Substitutions in a minibinder designed against an XRE-family helix-turn-helix domain

The target is the helix-turn-helix domain of an XRE-family DNA-binding transcriptional regulator from Bacillota.

Target sequence: MEFLGDRIRYLREIAEKKQKDMANEFSVSENTWSQYENNKRTPDLETLKKIAEFFNVSIDYLVCIVDERYNPREREFQEIAHIYSLLNKEQKKDLANEIKSKYKVIGR

Starting binder sequence: LKKELDEGMEEARKVIKRAKEALEKSKSKKDRDLLQRIIDGGESHIQALEENKNDKDDSKKAQRDKRVFVRIAQAFINRANKFLAEIEERIKNQ

All structures and binding effects described here are computed, and experiments might show otherwise.

Round 1 makes the binder substitutions His45Gln and Arg67Lys, which together are predicted to be neutral. In the binder's second helix, His45 only grazes target Thr42, whereas Gln45 hydrogen bonds to it. Position 67, in the third helix, makes no lasting contact with either side chain. The added hydrogen bond brings no evident benefit, and the starting design remains the incumbent.

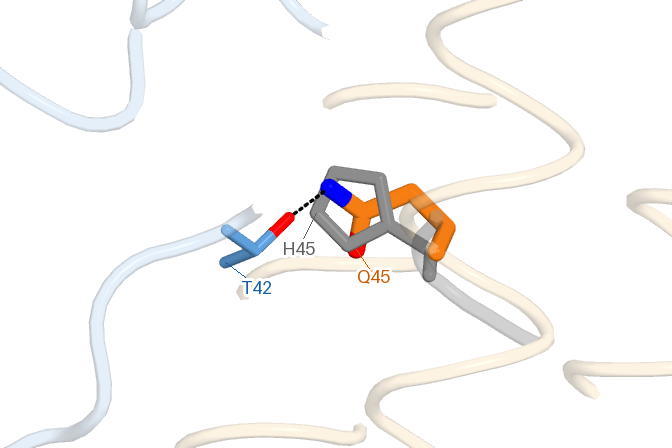
His45Gln beside target Thr42, with the old side chain in gray, the new one in orange and target residues in blue. Dashes in these pictures mark polar contacts in a single prediction; some don't hold up in repeat predictions, and the text doesn't count them.

Round 2 pairs Asp40His with Ala80Asp, and predicted affinity decreases sharply. In the incumbent, Asp40 lies against target Lys40 and Ala80 sits at the edge of target Phe3. The variant cannot be placed reliably on the target, so its contacts are unknown. A carboxylate beside the phenyl ring could be costly, as could removing one near the lysine. The pair is discarded.

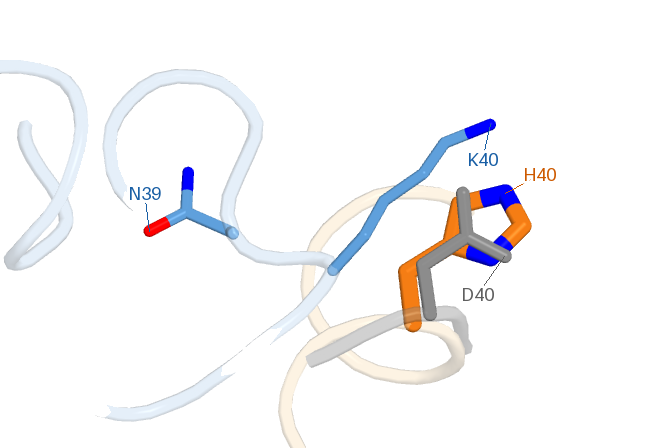
Asp40His near target Asn39 and Lys40.

In round 3, Ile38Ala and Phe83Tyr are predicted to be beneficial. Both positions retain their packing on target Phe3, and Tyr83 also keeps the contact with target Glu2. Binder Arg37 now rests against target Phe3 and Asp6, while binder Arg79 stops packing on target Glu2 and Phe3. The smaller alanine may let the second helix settle closer, and a tyrosine hydroxyl may suit the polar surroundings of the glutamate, but the two effects cannot be separated. This design becomes the incumbent.

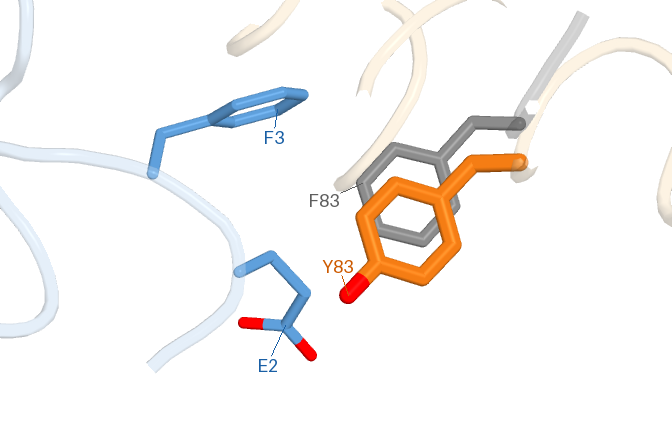
Phe83Tyr with target Glu2 and Phe3.

Round 4 introduces Leu34Gln and Arg37Gln, with a negative predicted effect. Gln34 moves from target Glu2 and Phe3 to target Met1. Gln37 still touches target Phe3 and hydrogen bonds to target Asn39, but lacks the arginine's salt bridges to target Glu2 and Asp6. Neutral amides probably replace both the hydrophobic cover and the charge pairing poorly, and neither is kept.

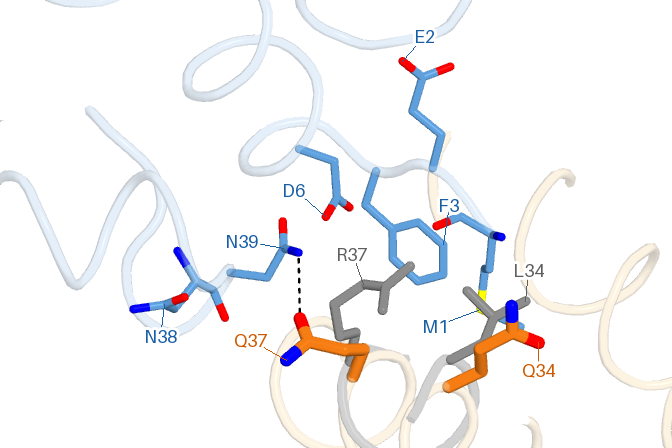
Arg37Gln and Leu34Gln among target Met1, Glu2, Phe3, Asp6, Asn38 and Asn39.

Asp40Tyr and Ser44Glu, in round 5, are predicted to be highly damaging. The incumbent's Asp40 contacts target Lys40, and its Ser44 fits against the loop formed by target Lys40, Arg41 and Thr42, hydrogen bonding to backbone and side chain. No dependable binding arrangement emerges for the variant. Glutamate may be too long for so close an approach, although the tyrosine's part is not isolated. The incumbent stands.

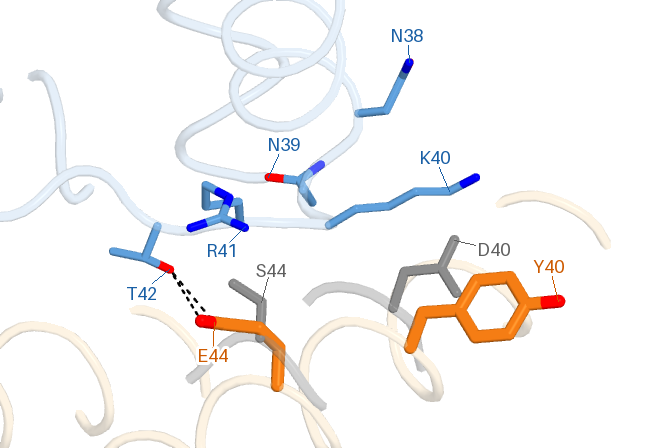
Ser44Glu and Asp40Tyr alongside target Asn38, Asn39, Lys40, Arg41 and Thr42.

Round 6 tests Phe76Tyr with Arg79Trp, and predicted affinity falls steeply. Before substitution, Phe76 packs on target Phe3, while Arg79 forms a salt bridge with target Asp67, hydrogen bonds to the backbone of target Glu2 and touches target Cys64. The modelled complex is too uncertain to give new contacts. Tryptophan cannot form that salt bridge, and the added hydroxyl at 76 may lack a partner. Both are rejected.

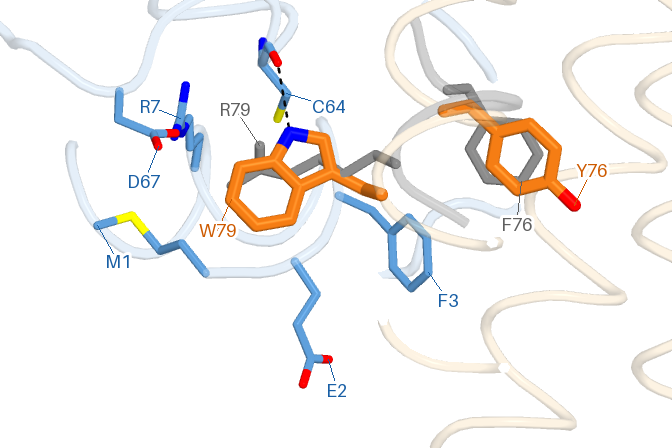
Arg79Trp and Phe76Tyr with target Met1, Glu2, Phe3, Arg7, Cys64 and Asp67.

Round 7 combines Leu34Val and Phe76Trp, which are predicted to be tolerated. The shorter Val34 scarcely reaches target Glu2 and Phe3, whereas Trp76 preserves the aromatic packing on target Phe3. Binder His45 and Ala48 pick up contacts with target Thr42. Position 76 thus appears to have room for a larger ring, though gains and losses may cancel. The incumbent is unchanged.

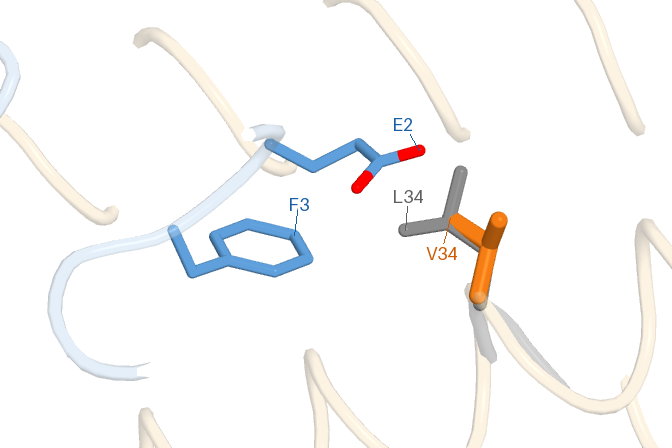
Leu34Val next to target Glu2 and Phe3.

For Ser44Gly and Tyr83Phe in round 8, the predicted effect is strongly negative. Gly44 loses the serine's packing and hydrogen bonds, only skimming the target loop from Asn39 to Thr42. Phe83 touches target Glu2 but no longer target Phe3, and the salt bridge to target Glu2 passes from binder Arg37 to Arg79. Glycine probably leaves a gap and may loosen the helix, with the reversion at 83 possibly adding to the cost. Neither is carried forward.

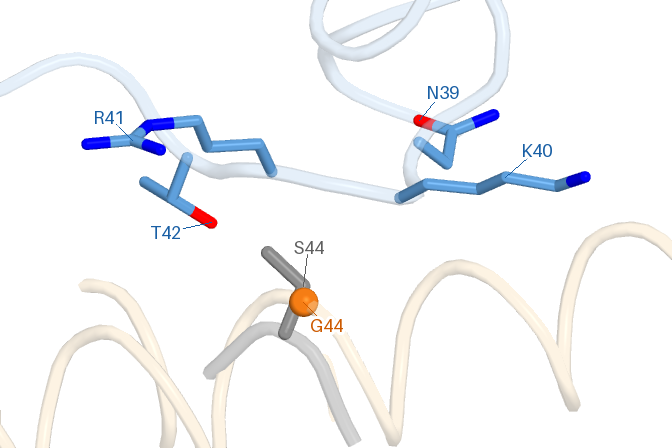
Ser44Gly facing target Asn39, Lys40, Arg41 and Thr42.

Round 9 substitutes Asp40Phe and Ile72Tyr, and predicted affinity decreases. Phe40 packs on target Lys40, as the aspartate does. Ile72 contacts target Val63, whereas Tyr72 extends to target Leu45, Leu48 and Ile59 as well, and binder Arg71 gains a salt bridge to target Asp60. These richer contacts do not explain the decline, though burying a bulky, hydroxyl-bearing ring among aliphatic residues could carry a penalty. The incumbent is retained.

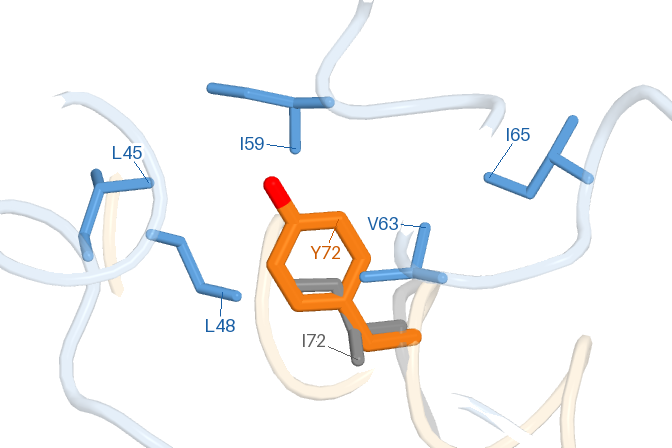
Ile72Tyr among target Leu45, Leu48, Ile59, Val63 and Ile65.

In round 10, Ala38Gly and Ile72Gly are predicted to be severely deleterious. Gly38 nearly loses touch with target Phe3, as does Gly72 with target Val63. Binder Leu34 also comes away from the target, and binder Arg37 loses its salt bridge to target Glu2. Removing nonpolar surface from both helices, while making them more flexible, is a plausible cause. The variant is dropped.

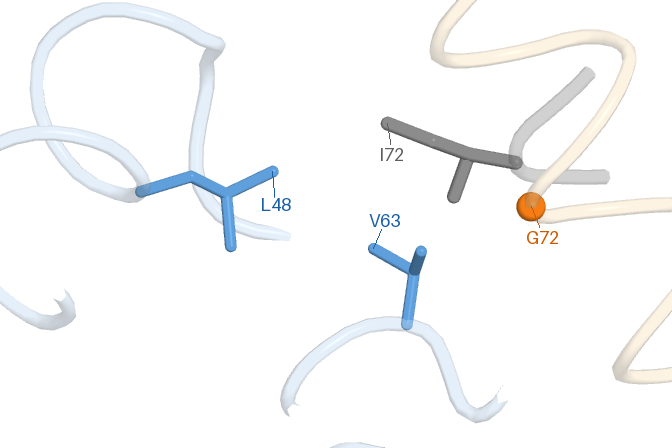
Ile72Gly opposite target Leu48 and Val63.

Round 11 brings Asp40Tyr together with Phe69Met, and the pair is predicted to be advantageous. Tyr40 packs on target Lys40, whose long side chain can lie well against a ring. Met69 keeps the phenylalanine's contact with target Leu45 but gives up target Asp44, and binder Ala48 now meets target Thr42. Flexible methionine may fit the leucine better, though either substitution could drive the gain. Both enter the incumbent. Since Tyr40 is accommodated here, Ser44Glu becomes the likelier cause of the round 5 result.

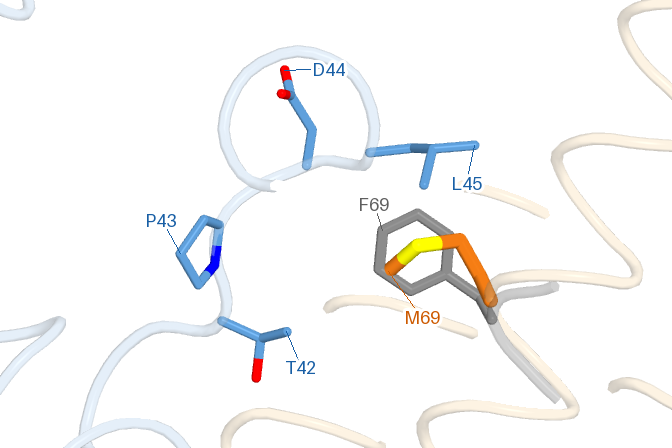
Phe69Met with target Thr42, Pro43, Asp44 and Leu45.

Round 12 applies Ser44Asp and Gln47Glu, giving a large decrease in predicted affinity. In the incumbent, Ser44 packs on target Lys40 and Arg41 and hydrogen bonds to target Thr42, while Gln47 just brushes target Arg41. The variant has no well-defined position on the target. Although acids might seem to complement this basic loop, both variants with an acid at 44 fare badly, suggesting that the site lies too near the target backbone for a carboxylate. The pair is set aside.

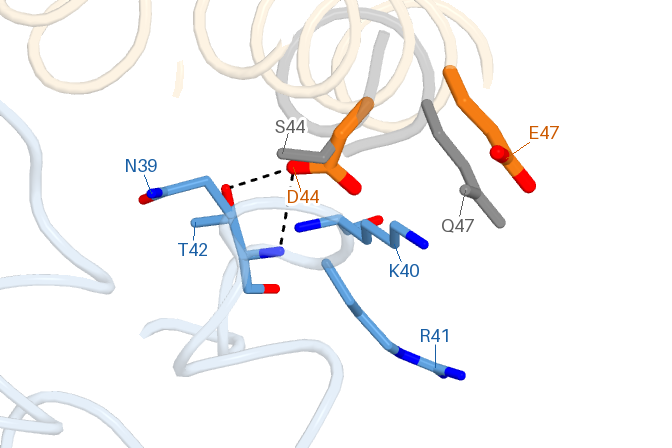
Ser44Asp and Gln47Glu near target Asn39, Lys40, Arg41 and Thr42.

With Arg37Lys and Ala38Ile in round 13, predicted affinity is essentially unchanged. Lys37 maintains the salt bridges to target Glu2 and Asp6 and adds packing on target Asp6 and Asn39, though it approaches the like-charged target Arg9. Ile38 contacts target Phe3, as alanine does. Together with round 4, this suggests that positive charge at 37 matters more than which residue supplies it. The incumbent keeps Arg37 and Ala38.

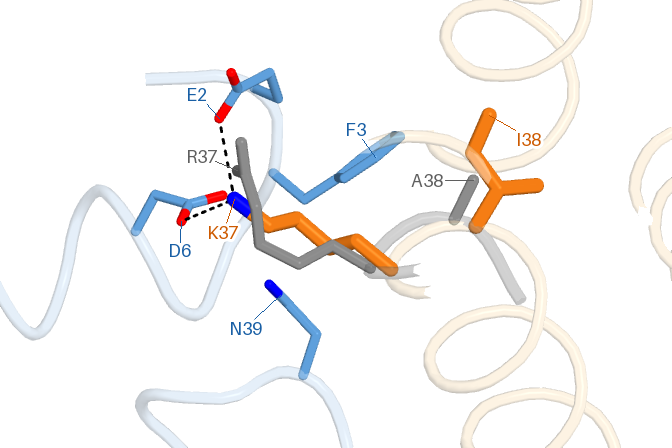
Arg37Lys and Ala38Ile with target Glu2, Phe3, Asp6 and Asn39.

Round 14 introduces Ile72Leu and Tyr83Leu, which are predicted to be very damaging. Leu72 keeps target Val63 and also reaches target Leu48. Leu83 stays on target Phe3 but leaves target Glu2, while binder Leu34 loses target Phe3 and binder Arg37 its salt bridge to target Glu2. The losses cluster around the target's N-terminus, which points tentatively to the missing tyrosine, although isoleucine's shape may matter too. Neither leucine is adopted.

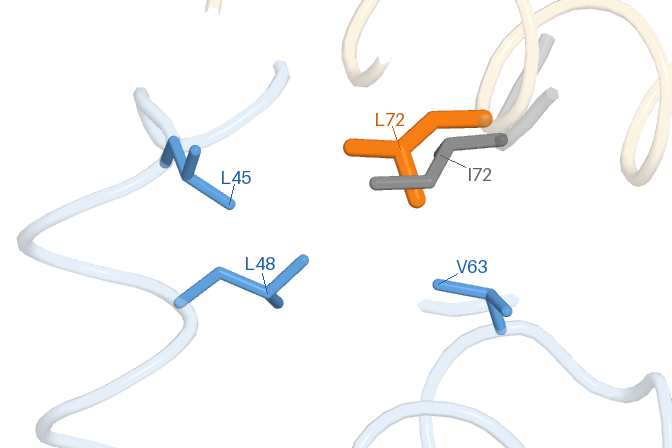
Ile72Leu beside target Leu45, Leu48 and Val63.

Round 15 makes Gly41Gln and Ser44Ala, and predicted affinity increases. Gly41 offers only a backbone hydrogen bond to target Asn39. Gln41 preserves it, packs on target Phe3 and Asn39, and adds hydrogen bonds to that asparagine and to the backbone of target Leu4 and Gly5. Ala44 still packs on target Lys40 and Arg41 and bonds to target Thr42 through its own backbone, while binder His45 gains hydrogen bonds to the same threonine. The glutamine appears to fill an unused polar site, and the serine hydroxyl seems dispensable in this setting. The pair joins the incumbent.

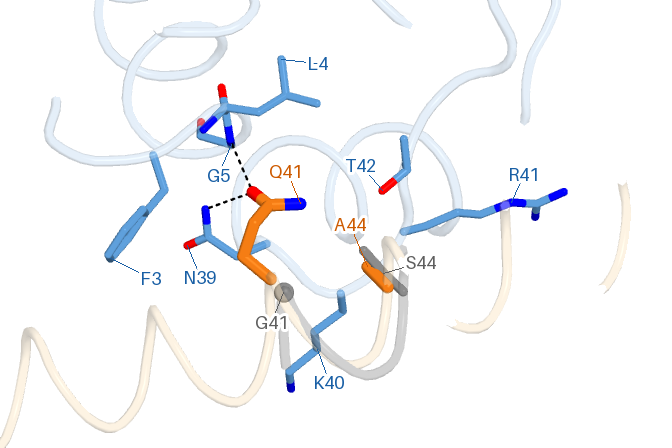
Ser44Ala and Gly41Gln with target Phe3, Leu4, Gly5, Asn39, Lys40, Arg41 and Thr42.

In round 16, Tyr40Val and Phe76Leu have a markedly negative predicted effect. Val40 holds on to target Lys40 but loses target Asn39. Leu76 shifts from target Phe3 toward target Leu4, Val63 and Cys64. Binder Ala38 also loses target Phe3, and binder Gln41 its hydrogen bond to target Leu4. Replacing the rings with smaller aliphatic groups seems to disturb the fit around the target phenylalanine, so the incumbent stays.

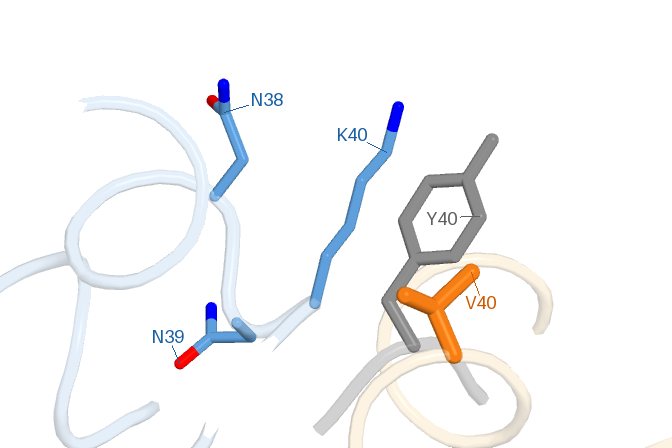
Tyr40Val near target Asn38, Asn39 and Lys40.

Leu34Phe and Gln41Ala, in round 17, are predicted to be deleterious. Phe34 contacts target Glu2 and Phe3 just as leucine does. Ala41 retains packing and the backbone hydrogen bond with target Asn39, but the glutamine's side-chain hydrogen bonds and its contact with target Phe3 disappear. Binder His45 also disengages from target Thr42. This supports a role for Gln41, without excluding a cost from Phe34, and the pair is not kept.

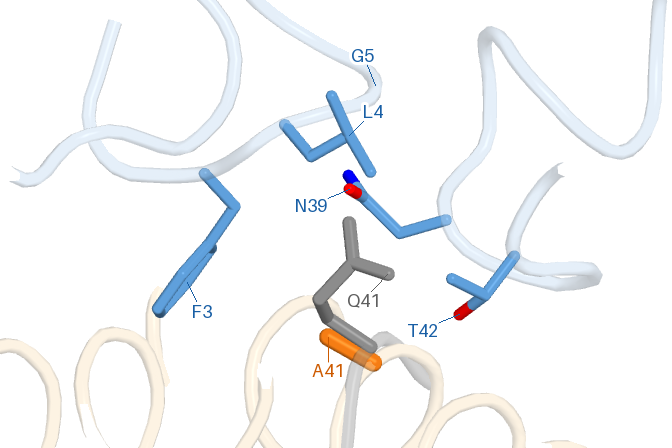
Gln41Ala with target Phe3, Leu4, Gly5, Asn39 and Thr42.

The best design overall is the incumbent from round 15, which carries Ile38Ala, Asp40Tyr, Gly41Gln, Ser44Ala, Phe69Met and Phe83Tyr. Its interface is modelled with confidence, and its predicted affinity is far higher than that of the starting design.

Final binder sequence: LKKELDEGMEEARKVIKRAKEALEKSKSKKDRDLLQRAIYQGEAHIQALEENKNDKDDSKKAQRDKRVMVRIAQAFINRANKYLAEIEERIKNQ

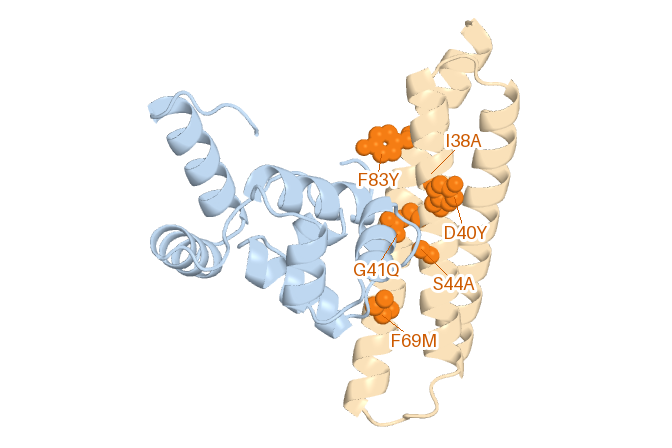
The whole final complex, with the target in pale blue, the binder in pale orange and side chains that differ from the start as orange spheres.

The predictions favor a binder that surrounds target Phe3 with nonpolar surface: leucine or a similar residue at 34, alanine or isoleucine at 38, phenylalanine or tryptophan at 76, and tyrosine at 83. They favor a positive charge at 37 for target Glu2 and Asp6, and arginine at 79 for target Asp67. Along the target loop from Asn39 to Thr42, the preferred binder residues are tyrosine at 40, glutamine at 41, a small uncharged side chain at 44, and a hydrogen-bonding residue at 45. Methionine at 69 and isoleucine at 72 suit target Leu45 and Val63, respectively.

Because substitutions come in pairs, these preferences are inferences. The predictions argue against acids at 44, glycine at 38, 44 or 72, loss of the charge at 37 or 79, and leucine in place of the rings at 76 or 83. Extra contacts from a bulkier residue, as with tyrosine at 72, do not by themselves ensure higher predicted affinity.